Interviewer: What is the target?

Designer: Large ribosomal subunit protein uL22, from Bacteria division TA06. The site spans a helix and neighbouring strands, rich in arginines.

Interviewer: The target sequence is MEARAVSRFVRVSPRKARAVVDLIRGKDVSEALTVLKFLRRRAGKFVEKVVKSAASNAIDIAGKNKLDMDRLYIKEARVDEGARMKRFRPRAYGRASMIRHRTSHITVVVEEKKA

The starting design, a 73-residue minibinder, is HRRIVIKVYTESDNPELRREIEEIRERYQRRLDEEGIEEEEELEELHDEAYRELMELEDKYDVDIMVPYAVAN

A model of the two together, with the target as the first chain:
């Protein structure tokens, strides 16, 4: 059983997001979620939601197997650079201005352990 | 036929925001379920459509919204 979750255009820089995904690559899902829950970095909450999304989808589809979260590990965790996001903000004199934010695409793959 | 699940997360507990989010999420989830999307590019486009609607709510309610999608084999 394998499941992939992606969140695109997450409002965190790729460098910061990569630092977080590197902490969890290869860990059991339960262990990864514990690390992310107590991490005091903003990117931690975003990565946590992607991990949860992948794990919950795997468990939902494998329901007949009664797949448990303890049976899943982080096979892949990566960050790709997203396009900068444009935002329009009202300004004095009726003009709007555009602010660009760096974004990340966060991908997590979870897989059932063999042994 | 895979199941693709779209989820929406926000830290706000504003009930009107959550109602608007769920209406959008359900609409896009129904499209995912009905369209039988197999190509990654199509999935990315549908996600980006949903994200653009949810970005309007980010501005309206001044909150962060995150829209992961998941695919299981």
């Amino acid at each position: 059983m394998e499941a992939r979750a992606v969140s695109r255009f997450v409002r965190v820089s790729p460098r910061k997001a990569r630092a977080v995904v590197d902490l969890i690559r290869g860990k059991d899902v339960s262990e990864a979620l514990t690390v992310l829950k107590f991490l005091r970095r903003r990117a931690g909450k975003f990565v946590e939601k992607v991990v949860k999304s992948a794990a919950s989808n795997a468990i939902d589809i494998a329901g007949k197997n009664k797949l448990d979260m303890d049976r899943l590990y982080i096979k892949e965790a990566r960050v790709d650079e997203g396009a900068r996001m444009k935002r329009f903000r009202p300004r004095a004199y009726g003009r709007a201005s555009m602010i660009r934010h760096r974004t990340s695409h966060i991908t997590v793959v979870v897989e059932e352990k063999k042994a | 036929h895979r199941r693709i699940v779209i989820k929406v997360y926000t830290e706000s507990d504003n009930p009107e925001l959550r109602r608007e989010i769920e209406e959008i999420r359900e609409r896009y989830q129904r499209r995912l379920d009905e369209e039988g999307i197999e190509e990654e590019e199509e999935l990315e486009e549908l996600h980006d459509e949903a994200y653009r609607e949810l970005m309007e709510l980010e501005d309206k309610y001044d909150v962060d919204i995150m829209v992961p999608y998941a695919v299981a084999n």

How does it sit?

Designer: Its second strand pairs with the target's first strand, its own first strand lies against the target helix, and its second helix faces the arginines. All structures and binding outcomes here are computed predictions, not measurements.

Interviewer: How does the first candidate, Val5Tyr/Lys7Asn, alter the interaction?

Designer: Predicted binding is essentially unaltered. In the binder's first strand, Tyr5 keeps valine's contact with target Asn57 and adds a hydrogen bond to Asp60. Position 7 trades a hydrogen bond to target Ser56 for one to Ser53. We keep the starting design as the working design.

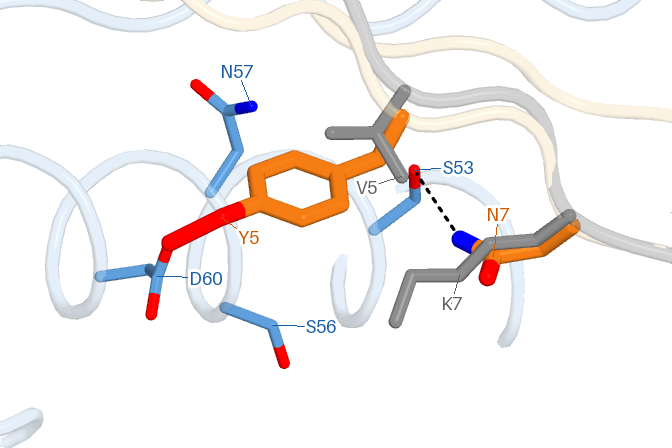
Val5Tyr/Lys7Asn near target Ser53, Ser56, Asn57 and Asp60, with old side chains gray, new ones orange and target residues blue. In every panel, a dashed line is a polar contact in that particular model; the text goes by what most predictions agree on, which may be fewer bonds.

Interviewer: Is Tyr9Ile/Glu44Lys an upgrade or a downgrade?

Designer: A predicted downgrade, so we drop it. Tyr9, in the first strand, rests against target Lys49, and Glu44, in the second helix, forms a salt bridge with target Arg8. The candidate cannot be placed reliably, so its contacts are unknown. Lysine might repel Arg8, but either change could be responsible.

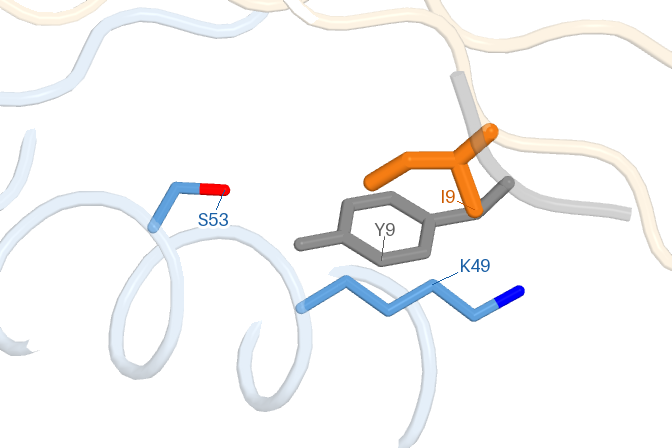
Tyr9Ile beside target Lys49 and Ser53.

Interviewer: True or false: Asp59Glu would favor binding.

Designer: False; predicted binding is about the same. In the second helix, Asp59 only grazes target Arg87, while the longer glutamate reaches Phe88. That brings no evident benefit, so aspartate stays.

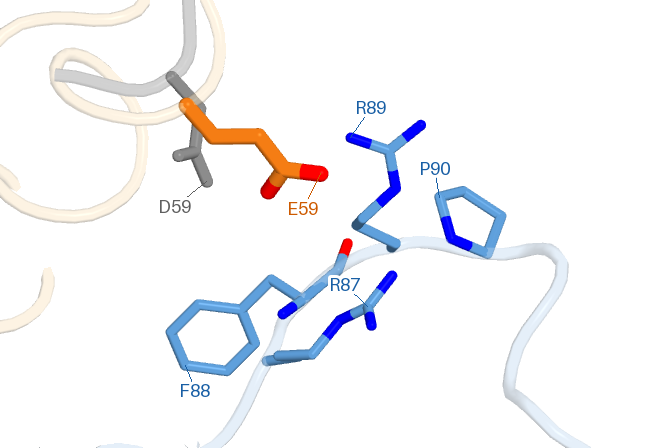
Asp59Glu near target Arg87, Phe88 and Arg89.

Interviewer: Does Glu58Asn strengthen or weaken the complex?

Designer: It is predicted to weaken it. Glu58, in the same helix, forms a salt bridge with target Arg11, which neutral asparagine cannot do. The lost charge is a plausible cause, though no dependable arrangement emerges for this candidate. We keep glutamate.

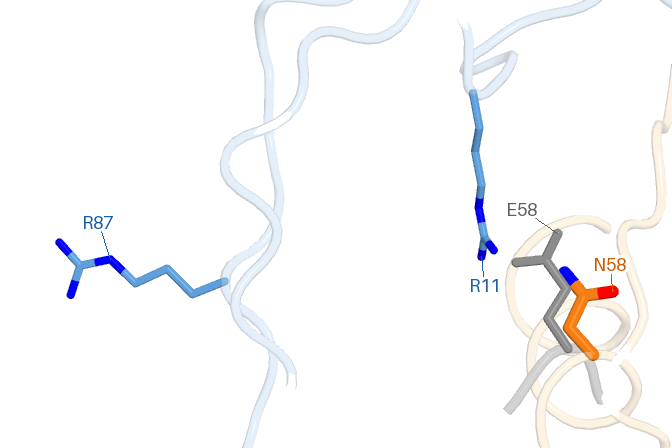
Glu58Asn near target Arg11 and Arg87.

Interviewer: Does Pro68Val leave binding intact?

Designer: Yes, and the predicted improvement is large. Pro68, in the second strand, sits against target Ser7 and Ser53. Valine only brushes those and Ala5, Val6 and Val50, but contacts appear elsewhere: binder Arg3 meets target Asp60, Tyr9 hydrogen-bonds to target Ser53, and His47 to the backbone of target Arg8. Proline lacks a backbone NH and suits strands poorly, so valine probably helps the whole binder settle. This becomes the working design.

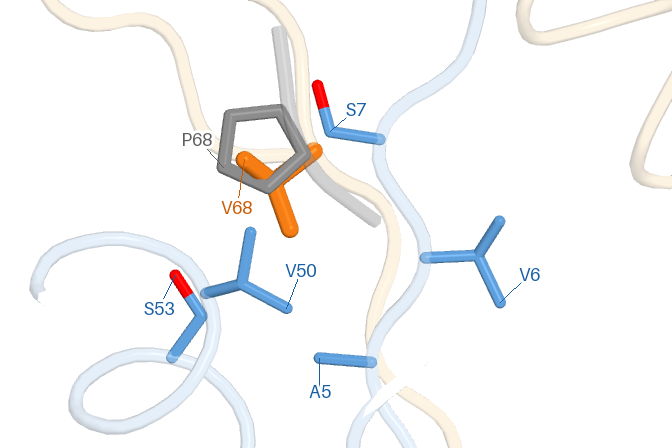
Pro68Val among target Ala5, Val6, Ser7, Val50 and Ser53.

Interviewer: Would Tyr51Leu/Asp64Glu tighten or loosen the grip?

Designer: Tighten it, the predictions say. In the second helix, leucine keeps tyrosine's contact with target Phe9 but gives up Met85. In the loop before the second strand, position 64 switches its salt bridge from target Arg11 to Arg42 and gains contact with Phe46. Glutamate's extra reach may help, but the credit cannot be divided. Both changes join the working design.

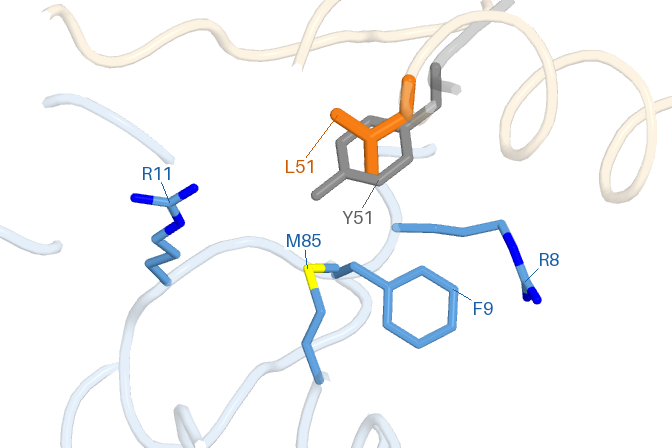
Tyr51Leu near target Phe9 and Met85.

Interviewer: What does Lys7Glu/Ala72Tyr do to the interaction?

Designer: It diminishes predicted binding, so neither is kept. Glu7 hydrogen-bonds to target Ser53, losing lysine's bond to Ser56. At the second strand's end, Ala72 nestles against target Ala3, Asn57 and Ile61; tyrosine meets Met1, Ala58 and Ile61 instead. Binder Arg3 also loses its hold on target Asn57 and Asp60. The ring may crowd this corner, though the charge reversal could contribute.

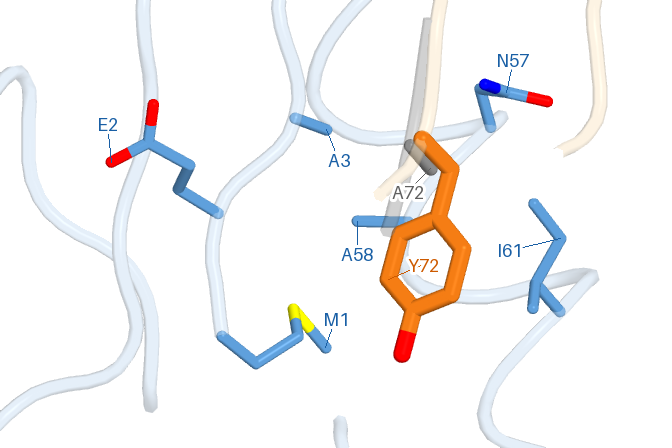
Ala72Tyr near target Met1, Ala3, Asn57, Ala58 and Ile61.

Interviewer: Arg3Gln/Asp48Tyr: upgrade or downgrade?

Designer: A large predicted downgrade, and we discard it. Arg3, in the first strand, engages target Asn57, Asp60 and Ile61, whereas glutamine scarcely reaches Asn57. In the second helix, Tyr48 lies against target Phe9 and Phe88 but forfeits aspartate's salt bridge to Arg8. Binder Glu44 loses its bridge to Arg8 too. New bridges, from binder Glu40 to target Arg8 and binder Glu64 to target Lys45, apparently cannot compensate.

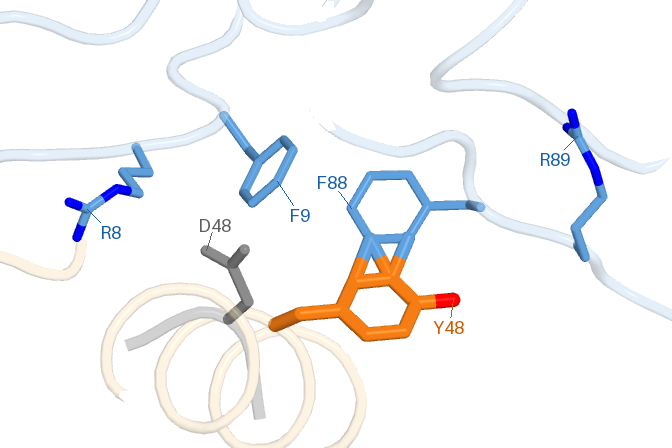
Asp48Tyr near target Arg8, Phe9 and Phe88.

Interviewer: True or false: Val71Ile would favor binding.

Designer: False; binding is expected to be unaffected. Both residues make the same backbone hydrogen bond from the second strand to target Arg4, which an extra methyl group need not disturb. Valine stays.

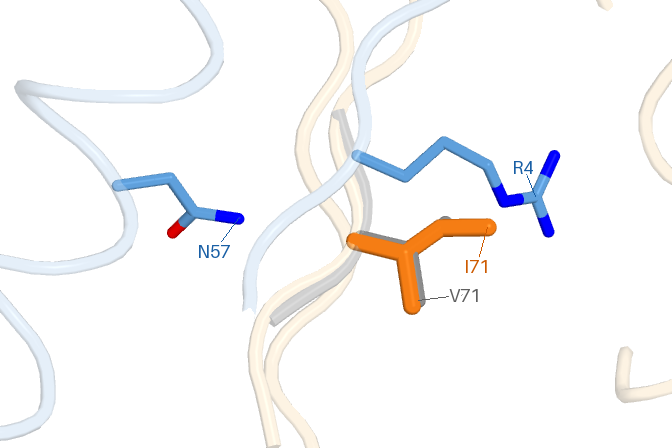
Val71Ile near target Arg4 and Asn57.

Interviewer: Does Glu58Leu strengthen the complex or weaken it?

Designer: It weakens the modelled complex. In the working design, Glu58 bridges target Arg11 and Arg87, while leucine finds no lasting partner. Binder Met66 gains contact with target Ser7, but Lys7 and Val68 slip off target Ser53. Together with the asparagine result, this suggests the negative charge matters, and we retain it.

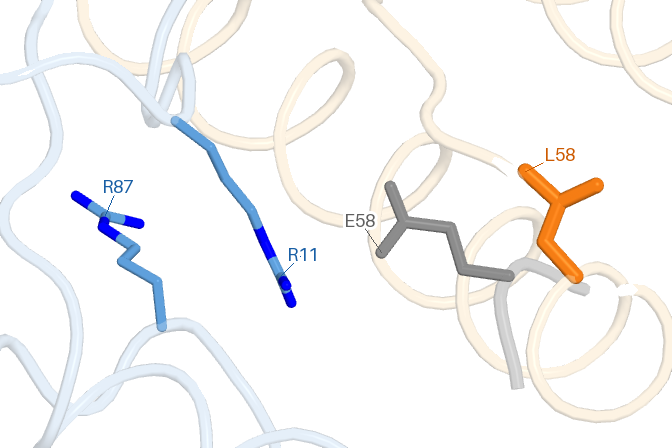
Glu58Leu near target Arg11 and Arg87.

Interviewer: Is binding intact with Lys7Ile?

Designer: Yes, essentially untouched in the prediction. Lysine lies against target Ser53 and hydrogen-bonds to Ser56; isoleucine just skims Ser53. That bond seems dispensable, but with nothing gained, lysine stays.

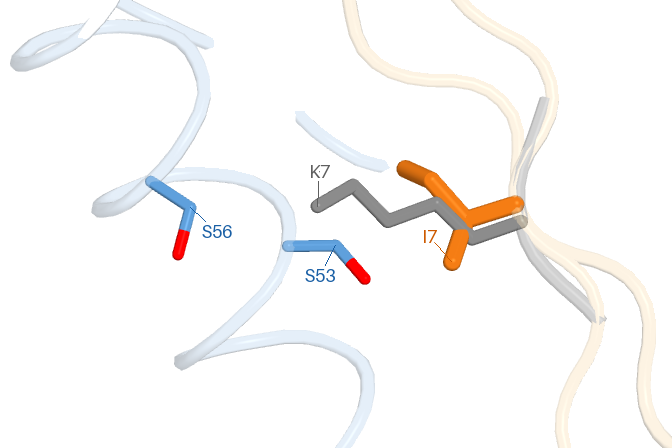
Lys7Ile beside target Ser53 and Ser56.

Interviewer: Would Arg3His tighten or loosen the grip?

Designer: Likely neither, going by the prediction. Histidine loses the salt bridge to target Asp60 but preserves the hydrogen bonds to Asn57 and the contact with Ile61. The bridge therefore looks optional. The working design keeps arginine.

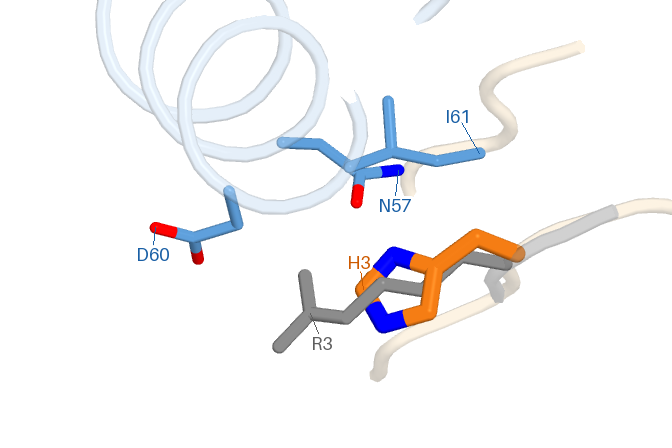
Arg3His near target Asn57, Asp60 and Ile61.

Interviewer: How does Glu64Asp/Ala70Tyr affect the interaction?

Designer: Predicted binding falls sharply, so we set it aside. The shorter Asp64 leaves target Arg42 and Phe46 and only grazes Arg11 and Arg87. Ala70, in the second strand, fits against target Ala5 and Asn57, with a backbone hydrogen bond to the latter. Tyrosine touches Ala54 and Asn57 but loses that bond, and binder Arg3 loses its bonds to Asn57 and contact with Asp60. Crowding is plausible, though neither change is isolated.

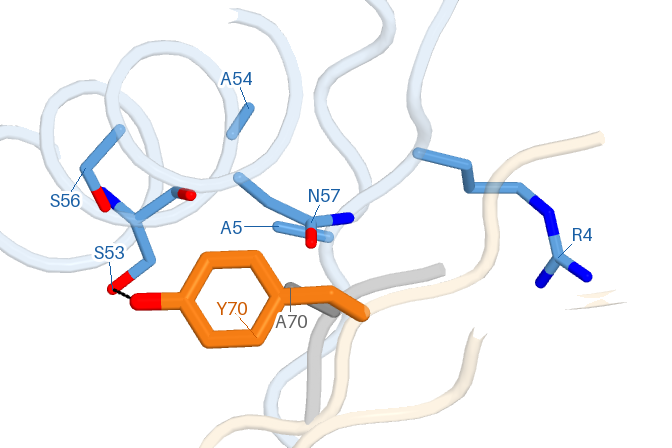
Ala70Tyr near target Ala5, Ala54 and Asn57.

Interviewer: Is Asp48Gln an upgrade or a downgrade?

Designer: A large downgrade in predicted binding. Aspartate forms a salt bridge with target Arg8 and rests on Phe9; neutral glutamine hardly contacts either. Binder His47 loses its bond to the Arg8 backbone, and Arg3 its contact with target Asp60. This single change suggests Asp48 anchors the helix, which also fits the candidate carrying tyrosine here. Aspartate stays.

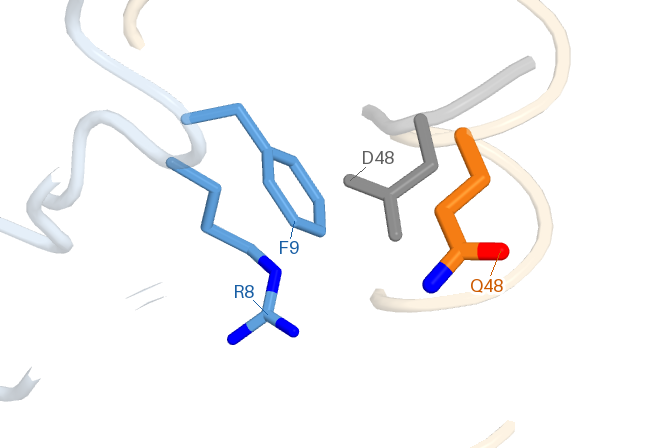
Asp48Gln beside target Arg8 and Phe9.

Interviewer: True or false: Glu40Leu/Glu58Lys would favor binding.

Designer: False; it is predicted to disfavor binding strongly. In the second helix, Leu40 lies against target Arg4 and Val6 but gives up the salt bridge to Arg4. Lys58 replaces its bridges with a positive charge near target Arg11, probably repelling it. Binder His47 and Val68 gain contacts with target Phe9 and Val50, respectively, while Arg3 again lets go of target Asn57 and Asp60. Leucine's share of the loss is unclear, and neither change is kept.

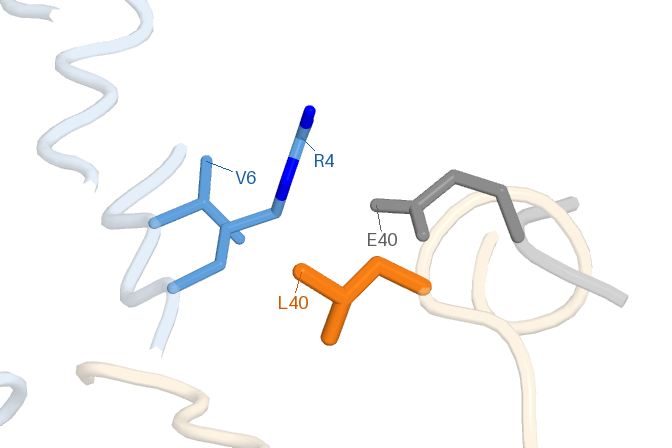
Glu40Leu beside target Arg4 and Val6.

Interviewer: Does Asp59Asn strengthen or weaken the complex?

Designer: Neither, in the prediction. Asp59 now bridges target Arg87 and Arg89, and asparagine holds no stable contact. The contacts don't explain why that loss is tolerated. The working design stands.

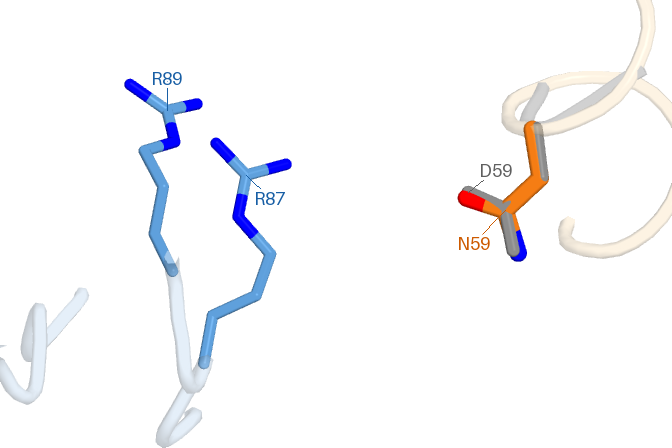
Asp59Asn near target Arg87 and Arg89.

Interviewer: Which design is best overall?

Designer: The one carrying Tyr51Leu/Asp64Glu/Pro68Val, with a confidently modelled interface and far better predicted binding than the start. Its sequence is HRRIVIKVYTESDNPELRREIEEIRERYQRRLDEEGIEEEEELEELHDEALRELMELEDKYDVEIMVVYAVAN

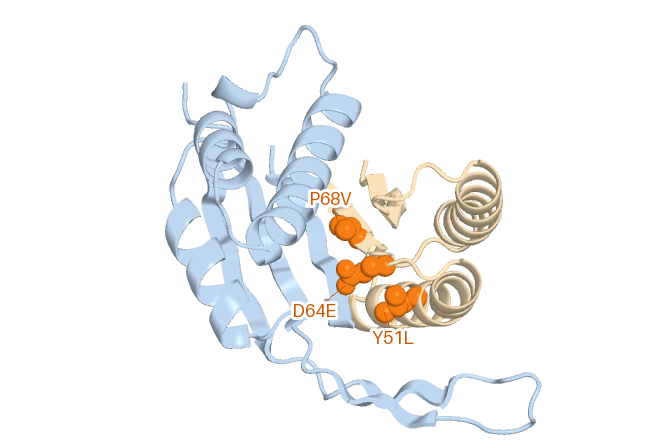
The final complex, with the target pale blue, the binder pale orange and side chains that differ from the start as orange spheres.

Interviewer: What does this target want from a binder?

Designer: The predictions favor a regular strand pairing with the backbone of target Glu2, Arg4 and Val6, with valine rather than proline at binder position 68. They favor acids at binder positions 48 and 58, facing target Arg8, Arg11 and Arg87. Leu51 against target Phe9 and Glu64 reaching target Arg42 and Phe46 are favored as a pair.

On less certain evidence from paired changes, keep binder positions 40 and 44 acidic and 70 and 72 small, and keep Tyr9. Binder position 3 accepts arginine or histidine, both bonding to target Asn57, while 7, 59 and 71 tolerate the alternatives tried. Above all, the predictions argue against neutralizing Asp48 or Glu58, even though the neighbouring Asp59 can spare its charge.